The starting design is a 67-residue minibinder of three helices, two of which lie against the target, a co-chaperone DjlA N-terminal domain-containing protein from Paramagnetospirillum marisnigri. Every structure and every effect on binding described here is a computational prediction, with no measurement behind it.

Target sequence: MFLQHLDAGQRRALVIFAYYVMAADNEVAPEELAIVAALEHELGLEGCIHPGEMLVEPLFSEFPDRRSRMAVMLKLYAVAHADRKIHPKERAMLDDYARRIGLTEAEVAALDQWGQRHTALVEEARRLVEG

Starting binder: MKYIKYFMSLIFKGKEILDKNPELAKKIKKILDLKYERAEKAESSEELKELEKEAKKELDEIEEELQ

Predicted complex (target, then binder):
């Protein structure tokens, strides 16, 4: 939805940040992996990101405008809320990213609330389909 | 990828080393990318865990040399 305007470098940066959030506590939840895999698919990056290129953290200056910064952070909050639990290390990482990308406390609160609702809606949809 | 979970701790350790020693980027990248290449050919989770262990040992050896 909000990702169709990202260029190739921004898409790679987003996927790399998503992997960092997913693995912040050195555990990889299946729900988080599924969301990051779906993100790779949406961005046309399935099979394209290798461990070596994740050694250097992407620059937040890759996202020069508020719209792209908010879109990136939306996806990161979706990853973090995927299993309905935010580990303290995931929250610390998201807080650090929000600070470095220049979000206000109100924007952070809105993204966090959205992430909770988004995951709740995804679970509702799953229940409707699976009975 | 299904293999990525075996590499995330290694990636974070590599980032930690590079934060203080950026000149080692090529060496650490090569370690991880070669192990990933082997992981693509692995036939069991045991083989993947052994690759992870080997990579960690190589990174630990690099850290020891930096003292």

The binder's first helix covers a largely nonpolar patch. Its I4, F7, M8, I11, F12 and K15 lie across target Y19, Y20, A23, P51, M54 and L55, with L18 also reaching L55. At one edge, binder K5 rests on target V28, and the backbone of binder M1 hydrogen-bonds to target Y19. From the second helix, I28, K29, L32 and Y36 line target H50, P51, G52 and L55, while binder D33 hydrogen-bonds to the backbone of target G52.

All mutations are in the binder. Each candidate is built on and compared with the reference, the best design up to that point, initially the starting design.

Were the binder to take on I11→V, K15→N and Y36→F, the predicted result would be a large loss of binding. In the first helix, V11 keeps target M54 but loses P51, and N15 gives up target Y20 while hydrogen-bonding to the backbone of L55. In the second, F36 lacks the tyrosine hydroxyl and no longer reaches target H50. Binder M1 and M8 also lose target Y19, and F7 loses P51. The interface thins broadly, and no single mutation can be blamed.

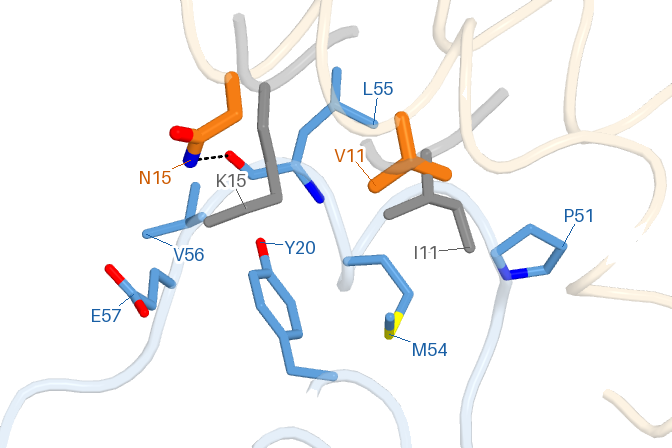
K15→N and I11→V near target Y20, P51, M54 and L55, with old side chains in gray, new ones in orange and target residues in blue. Throughout, dashed lines are the polar contacts of just the one model drawn; only those that persist from model to model count as bonds in the text.

The sequence containing G14→W, I28→F and K29→Y is predicted to bind the target far more loosely. In the reference, G14 only grazes target L55, I28 sits against it, and K29 lies over target G52. The candidate cannot be placed reliably. Three added aromatic side chains may crowd this end of the site, though their separate effects are unknown.

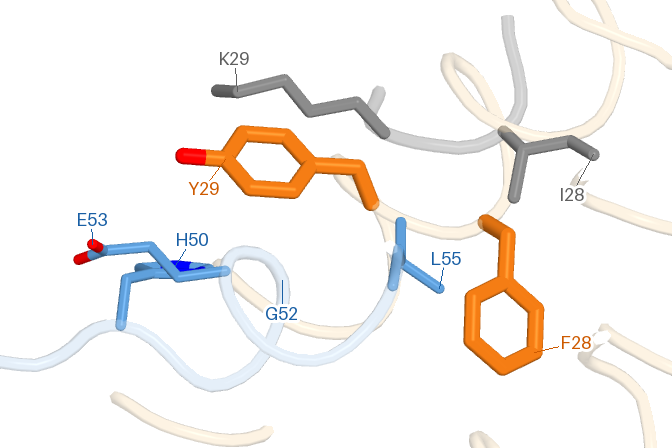
K29→Y and I28→F beside target H50, G52, E53 and L55.

Computed affinity following Y3→V, I4→M and I11→V turns out higher. Position 3 stays off the target, and V11 retains target P51 and M54. Where I4 touched only target Y19, the longer, flexible M4 also reaches H50, P51 and M54, although binder M1 loses its hydrogen bond. Better filling by methionine is a plausible cause, but the mutations are not tested apart. All three carry forward in the new reference.

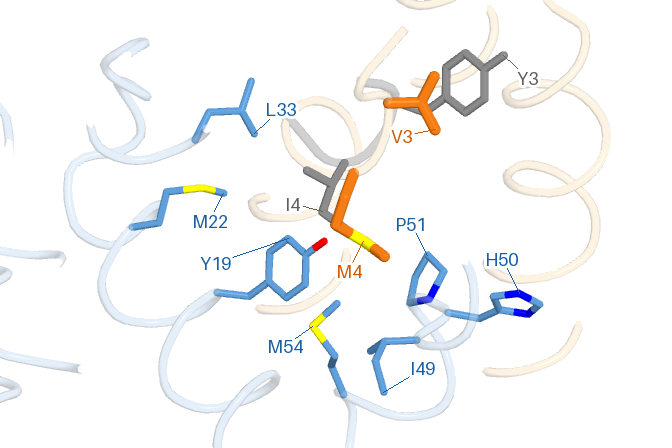
I4→M and Y3→V, with target Y19, H50, P51 and M54 among the residues drawn.

With M4→W, F7→L and L32→A, the modelled complex seems much more loosely bound. No dependable binding mode emerges. All three original residues touch target P51, with M4 and F7 in the first helix and L32 in the second. A rigid indole may not fit where methionine does, and the two smaller side chains may leave the proline poorly covered.

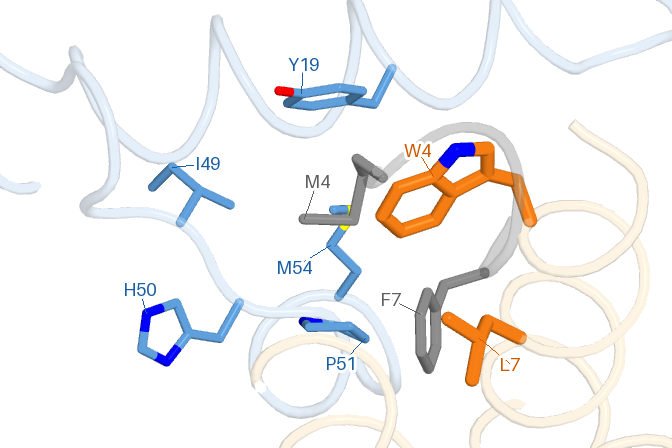
M4→W and F7→L near target Y19, H50, P51 and M54, with the variant laid onto the earlier design's pose.

Y36→L leaves the binder's predicted hold on the target far looser than the reference's. The tyrosine lies against target H50 and P51, and with leucine the binder's position becomes uncertain. This single mutation suggests that the broad, flat tyrosine supplies something a branched aliphatic side chain cannot, perhaps a face against the histidine and proline rings.

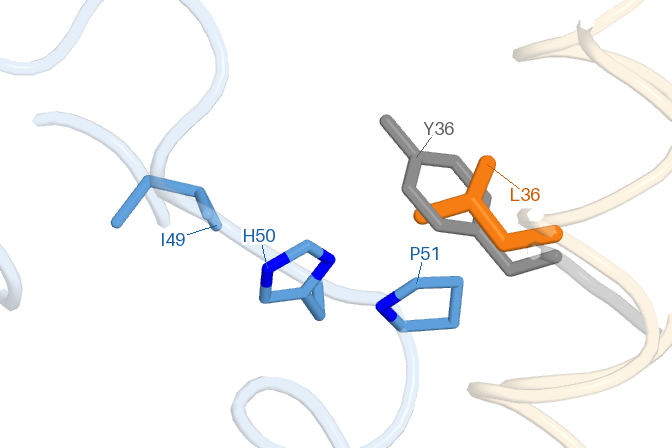
Y36→L beside target I49, H50 and P51.

Were the binder to adopt V11→L, F12→T and Y36→H, a large drop in binding would be expected. The reference sets V11 against target P51 and M54, F12 against Y20 and A23, and Y36 against H50 and P51. The candidate finds no reliable placement. Threonine and histidine both offer less nonpolar surface than the residues they replace, which may matter, but the larger L11 could also contribute.

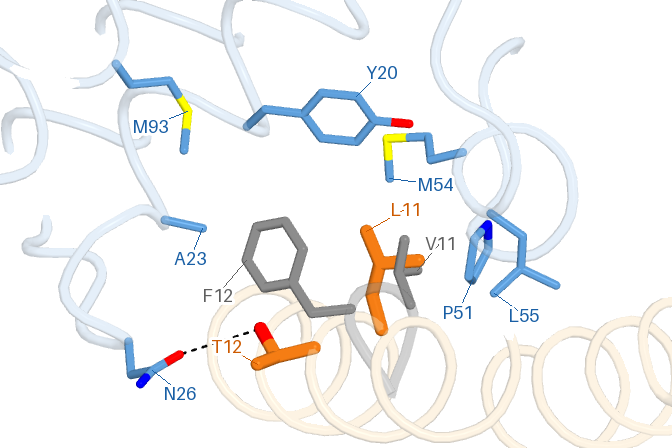
V11→L and F12→T near target Y20, A23, P51, M54 and L55.

The sequence containing K2→R, K29→L and L32→M binds much more weakly in the prediction. R2 lacks the contact that K2 makes with target L33. L29 still covers target G52, but M32 keeps only P51 and lets go of L55. Binder M4 also loses target H50, and binder D33 loses its hydrogen bond. The second helix may sit less snugly, for reasons the combination leaves unresolved.

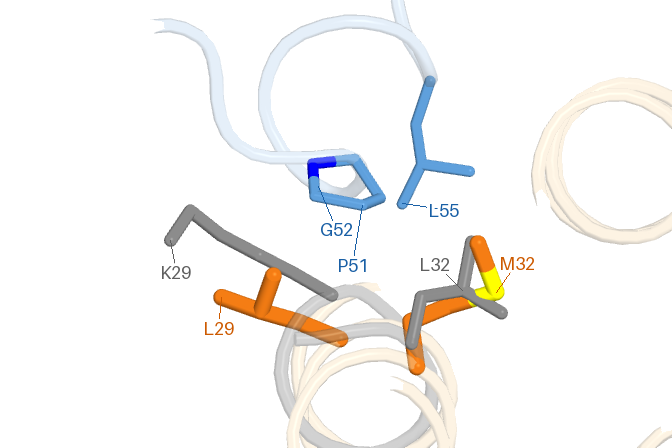
L32→M and K29→L beside target P51, G52 and L55.

Predicted affinity following M1→S comes out higher. M1 has no steady target contact in the reference, whereas S1 hydrogen-bonds through its backbone to target Y19 and E40. Since the main chain makes these bonds, the small side chain probably helps by letting the binder's tip settle against the target, where the free amino terminus could suit the glutamate. S1 is kept, and this candidate becomes the reference.

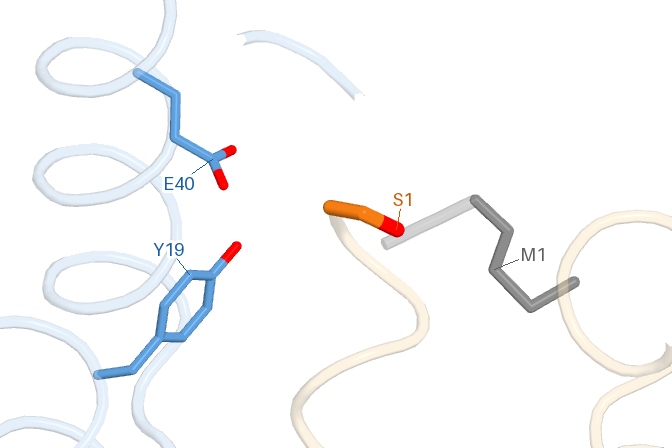
M1→S beside target Y19 and E40, with the old binder laid onto the new pose.

With R38→A, the computed complex appears far more loosely bound. R38, in the second helix, has no steady contact with the target, yet without it the binder cannot be placed with confidence. Interface contacts do not explain this, though the arginine might support the binder's own fold.

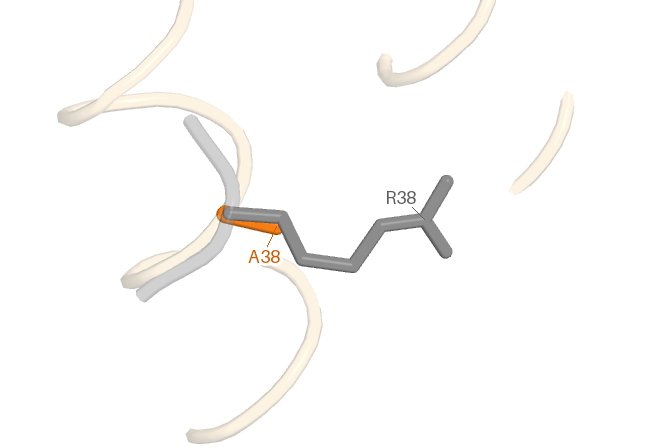
R38→A, with the variant laid onto the earlier design's pose and no target residue close enough to draw.

K5→Q leaves the modelled grip on the target looser than in the reference. K5 rests on target V28, presumably through the hydrocarbon part of its side chain. The shorter, neutral glutamine touches target L33 instead, and that exchange may be what costs it.

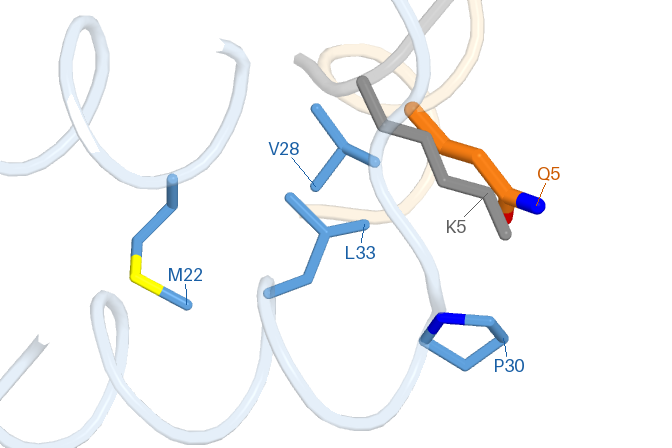
K5→Q among target M22, V28, P30 and L33.

Were the binder to carry K5→Q, E58→K and I62→V, the predicted result would be a steep fall in binding. Its placement is uncertain, so the fate of the contact with target V28 is unknown. E58 and I62 lie in the third helix, with no steady target contact. The loss exceeds that of K5→Q alone, perhaps because a reversed charge or a smaller hydrophobic residue unsettles the helical bundle.

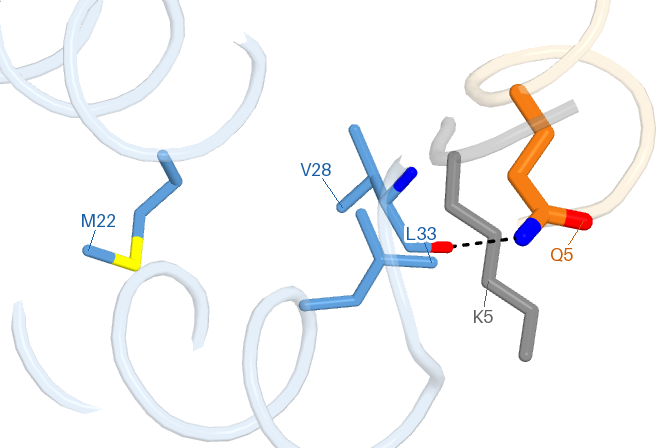
K5→Q near target M22, V28 and L33.

The sequence containing K5→Q, E16→D and K56→Q is expected to bind far less tightly. Q5 only brushes target V28, P30 and L33, while positions 16 and 56 stay clear of the target before and after. Binder S1 loses its hydrogen bonds to target Y19 and E40, and M4 loses target H50. The start of the first helix seems less well seated, but which mutation drives this is unclear.

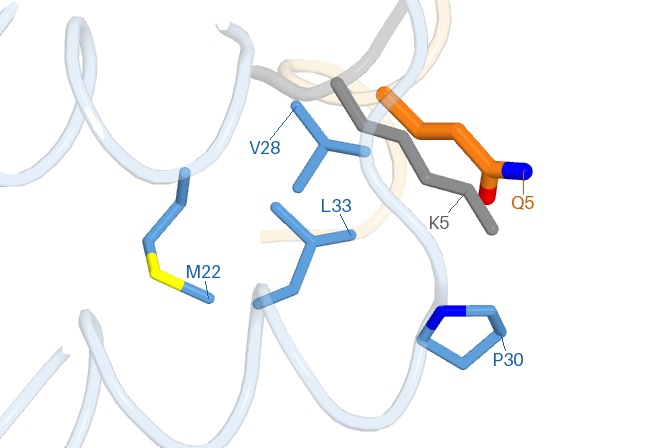
K5→Q with target M22, V28, P30 and L33.

Modelled affinity following D33→S turns out lower. The aspartate hydrogen-bonds to the backbone of target G52, and serine, probably too short to reach, makes no steady contact. Binder K29 shifts from target G52 to L55, and S1 loses its bond to target E40. The carboxylate appears to help anchor the second helix.

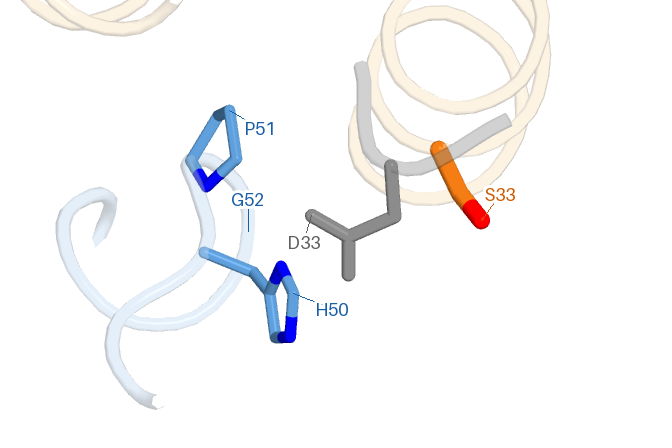
D33→S beside target H50, P51 and G52.

With K5→D, the predicted complex seems much more loosely bound. Where the reference has lysine against target V28, the candidate has no trustworthy binding mode. Aspartate is short and negatively charged, which probably suits the nonpolar valine poorly and may also clash with the acidic residues of this target region.

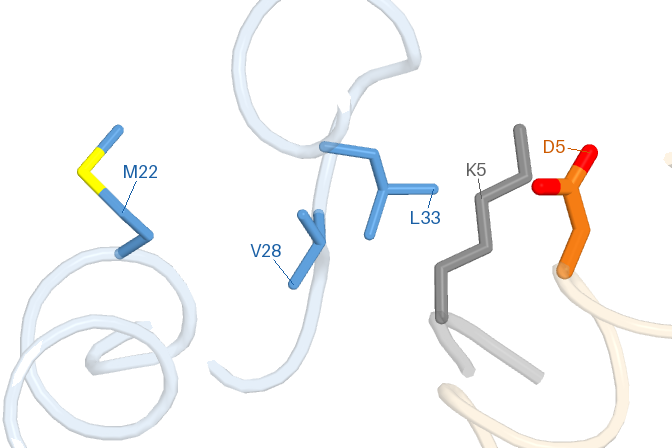
K5→D near target M22, V28 and L33.

K5→Q, L10→F and K57→E leave the computed hold on the target about as it was. Here Q5 stays on target V28. Positions 10 and 57 make no steady target contact in either form, and binder E37 gains one with target H50. Either the retained valine contact or the new histidine contact might offset the cost of glutamine seen earlier, so lysine's charge does not appear indispensable. The reference is unchanged.

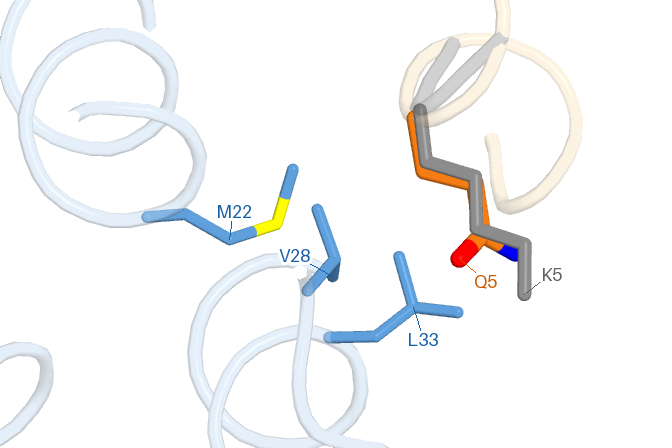
K5→Q beside target M22, V28 and L33.

Were the binder to take on S45→K, the prediction would be essentially no change in binding. This third-helix position has no steady target contact as either serine or lysine, so the added charge presumably faces solvent. The mutation is not carried forward.

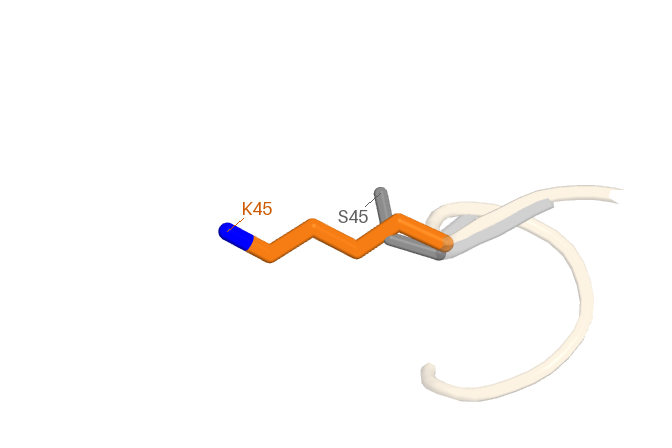
S45→K, with no target residue close enough to draw.

The sequence containing K5→L is modelled as binding far more loosely. Leucine leaves target V28 for P30 and L33, and binder S1 loses its hydrogen bond to target E40. Added hydrophobicity is evidently not enough. As with the glutamine variants, the result fits the idea that staying on V28 matters more than touching its neighbors.

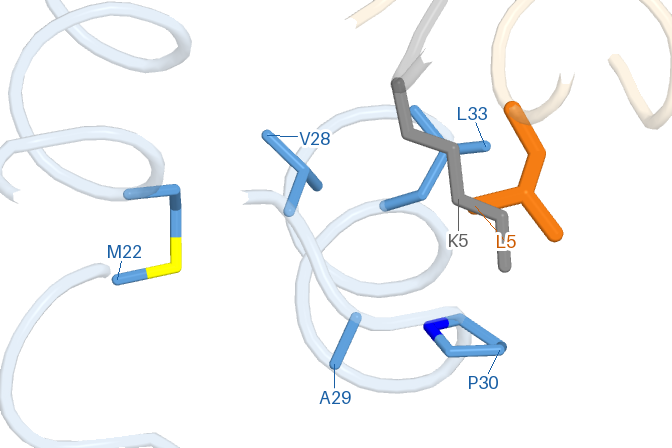
K5→L among target M22, V28, A29, P30 and L33.

The best design overall carries M1→S, Y3→V, I4→M and I11→V. It is predicted to bind better than the starting design, and its interface is modelled with confidence.

Final binder: SKVMKYFMSLVFKGKEILDKNPELAKKIKKILDLKYERAEKAESSEELKELEKEAKKELDEIEEELQ

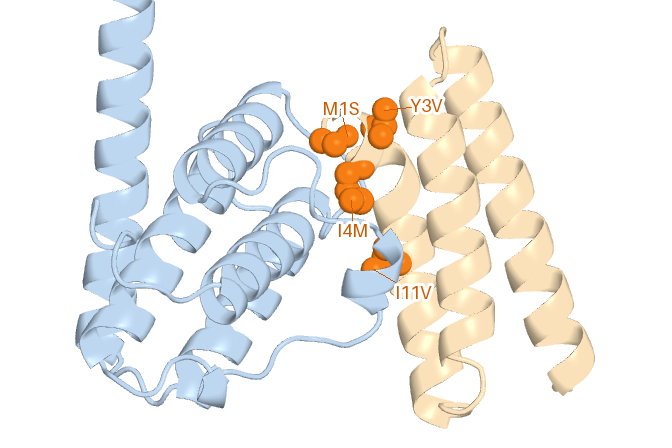
The whole final complex, with the target in pale blue, the binder in pale orange and the side chains that differ from the start as orange spheres.

The predictions favor a binder that covers target Y19, Y20, A23, P51, M54 and L55 with closely fitted nonpolar side chains. Here that means flexible methionines at binder positions 4 and 8, phenylalanines at 7 and 12, a compact valine at 11, and aliphatic L18, I28 and L32, with the long K15 spanning target Y20 and L55. Support for these comes from contacts and combined mutations. Single mutations give firmer preferences: a small serine at position 1, whose backbone bonds to target Y19 and E40; a long lysine at 5, resting on target V28; aspartate at 33, bonding to the backbone of target G52; and tyrosine at 36, against target H50 and P51.

The predictions disfavor aspartate or leucine at binder position 5, serine at 33 and leucine at 36. More tentatively, they argue against crowding aromatics around target G52 and L55 or stripping cover from P51. Positions away from the interface also need care, since binder position 45 accepts lysine, but replacing R38 with alanine brings a large predicted loss.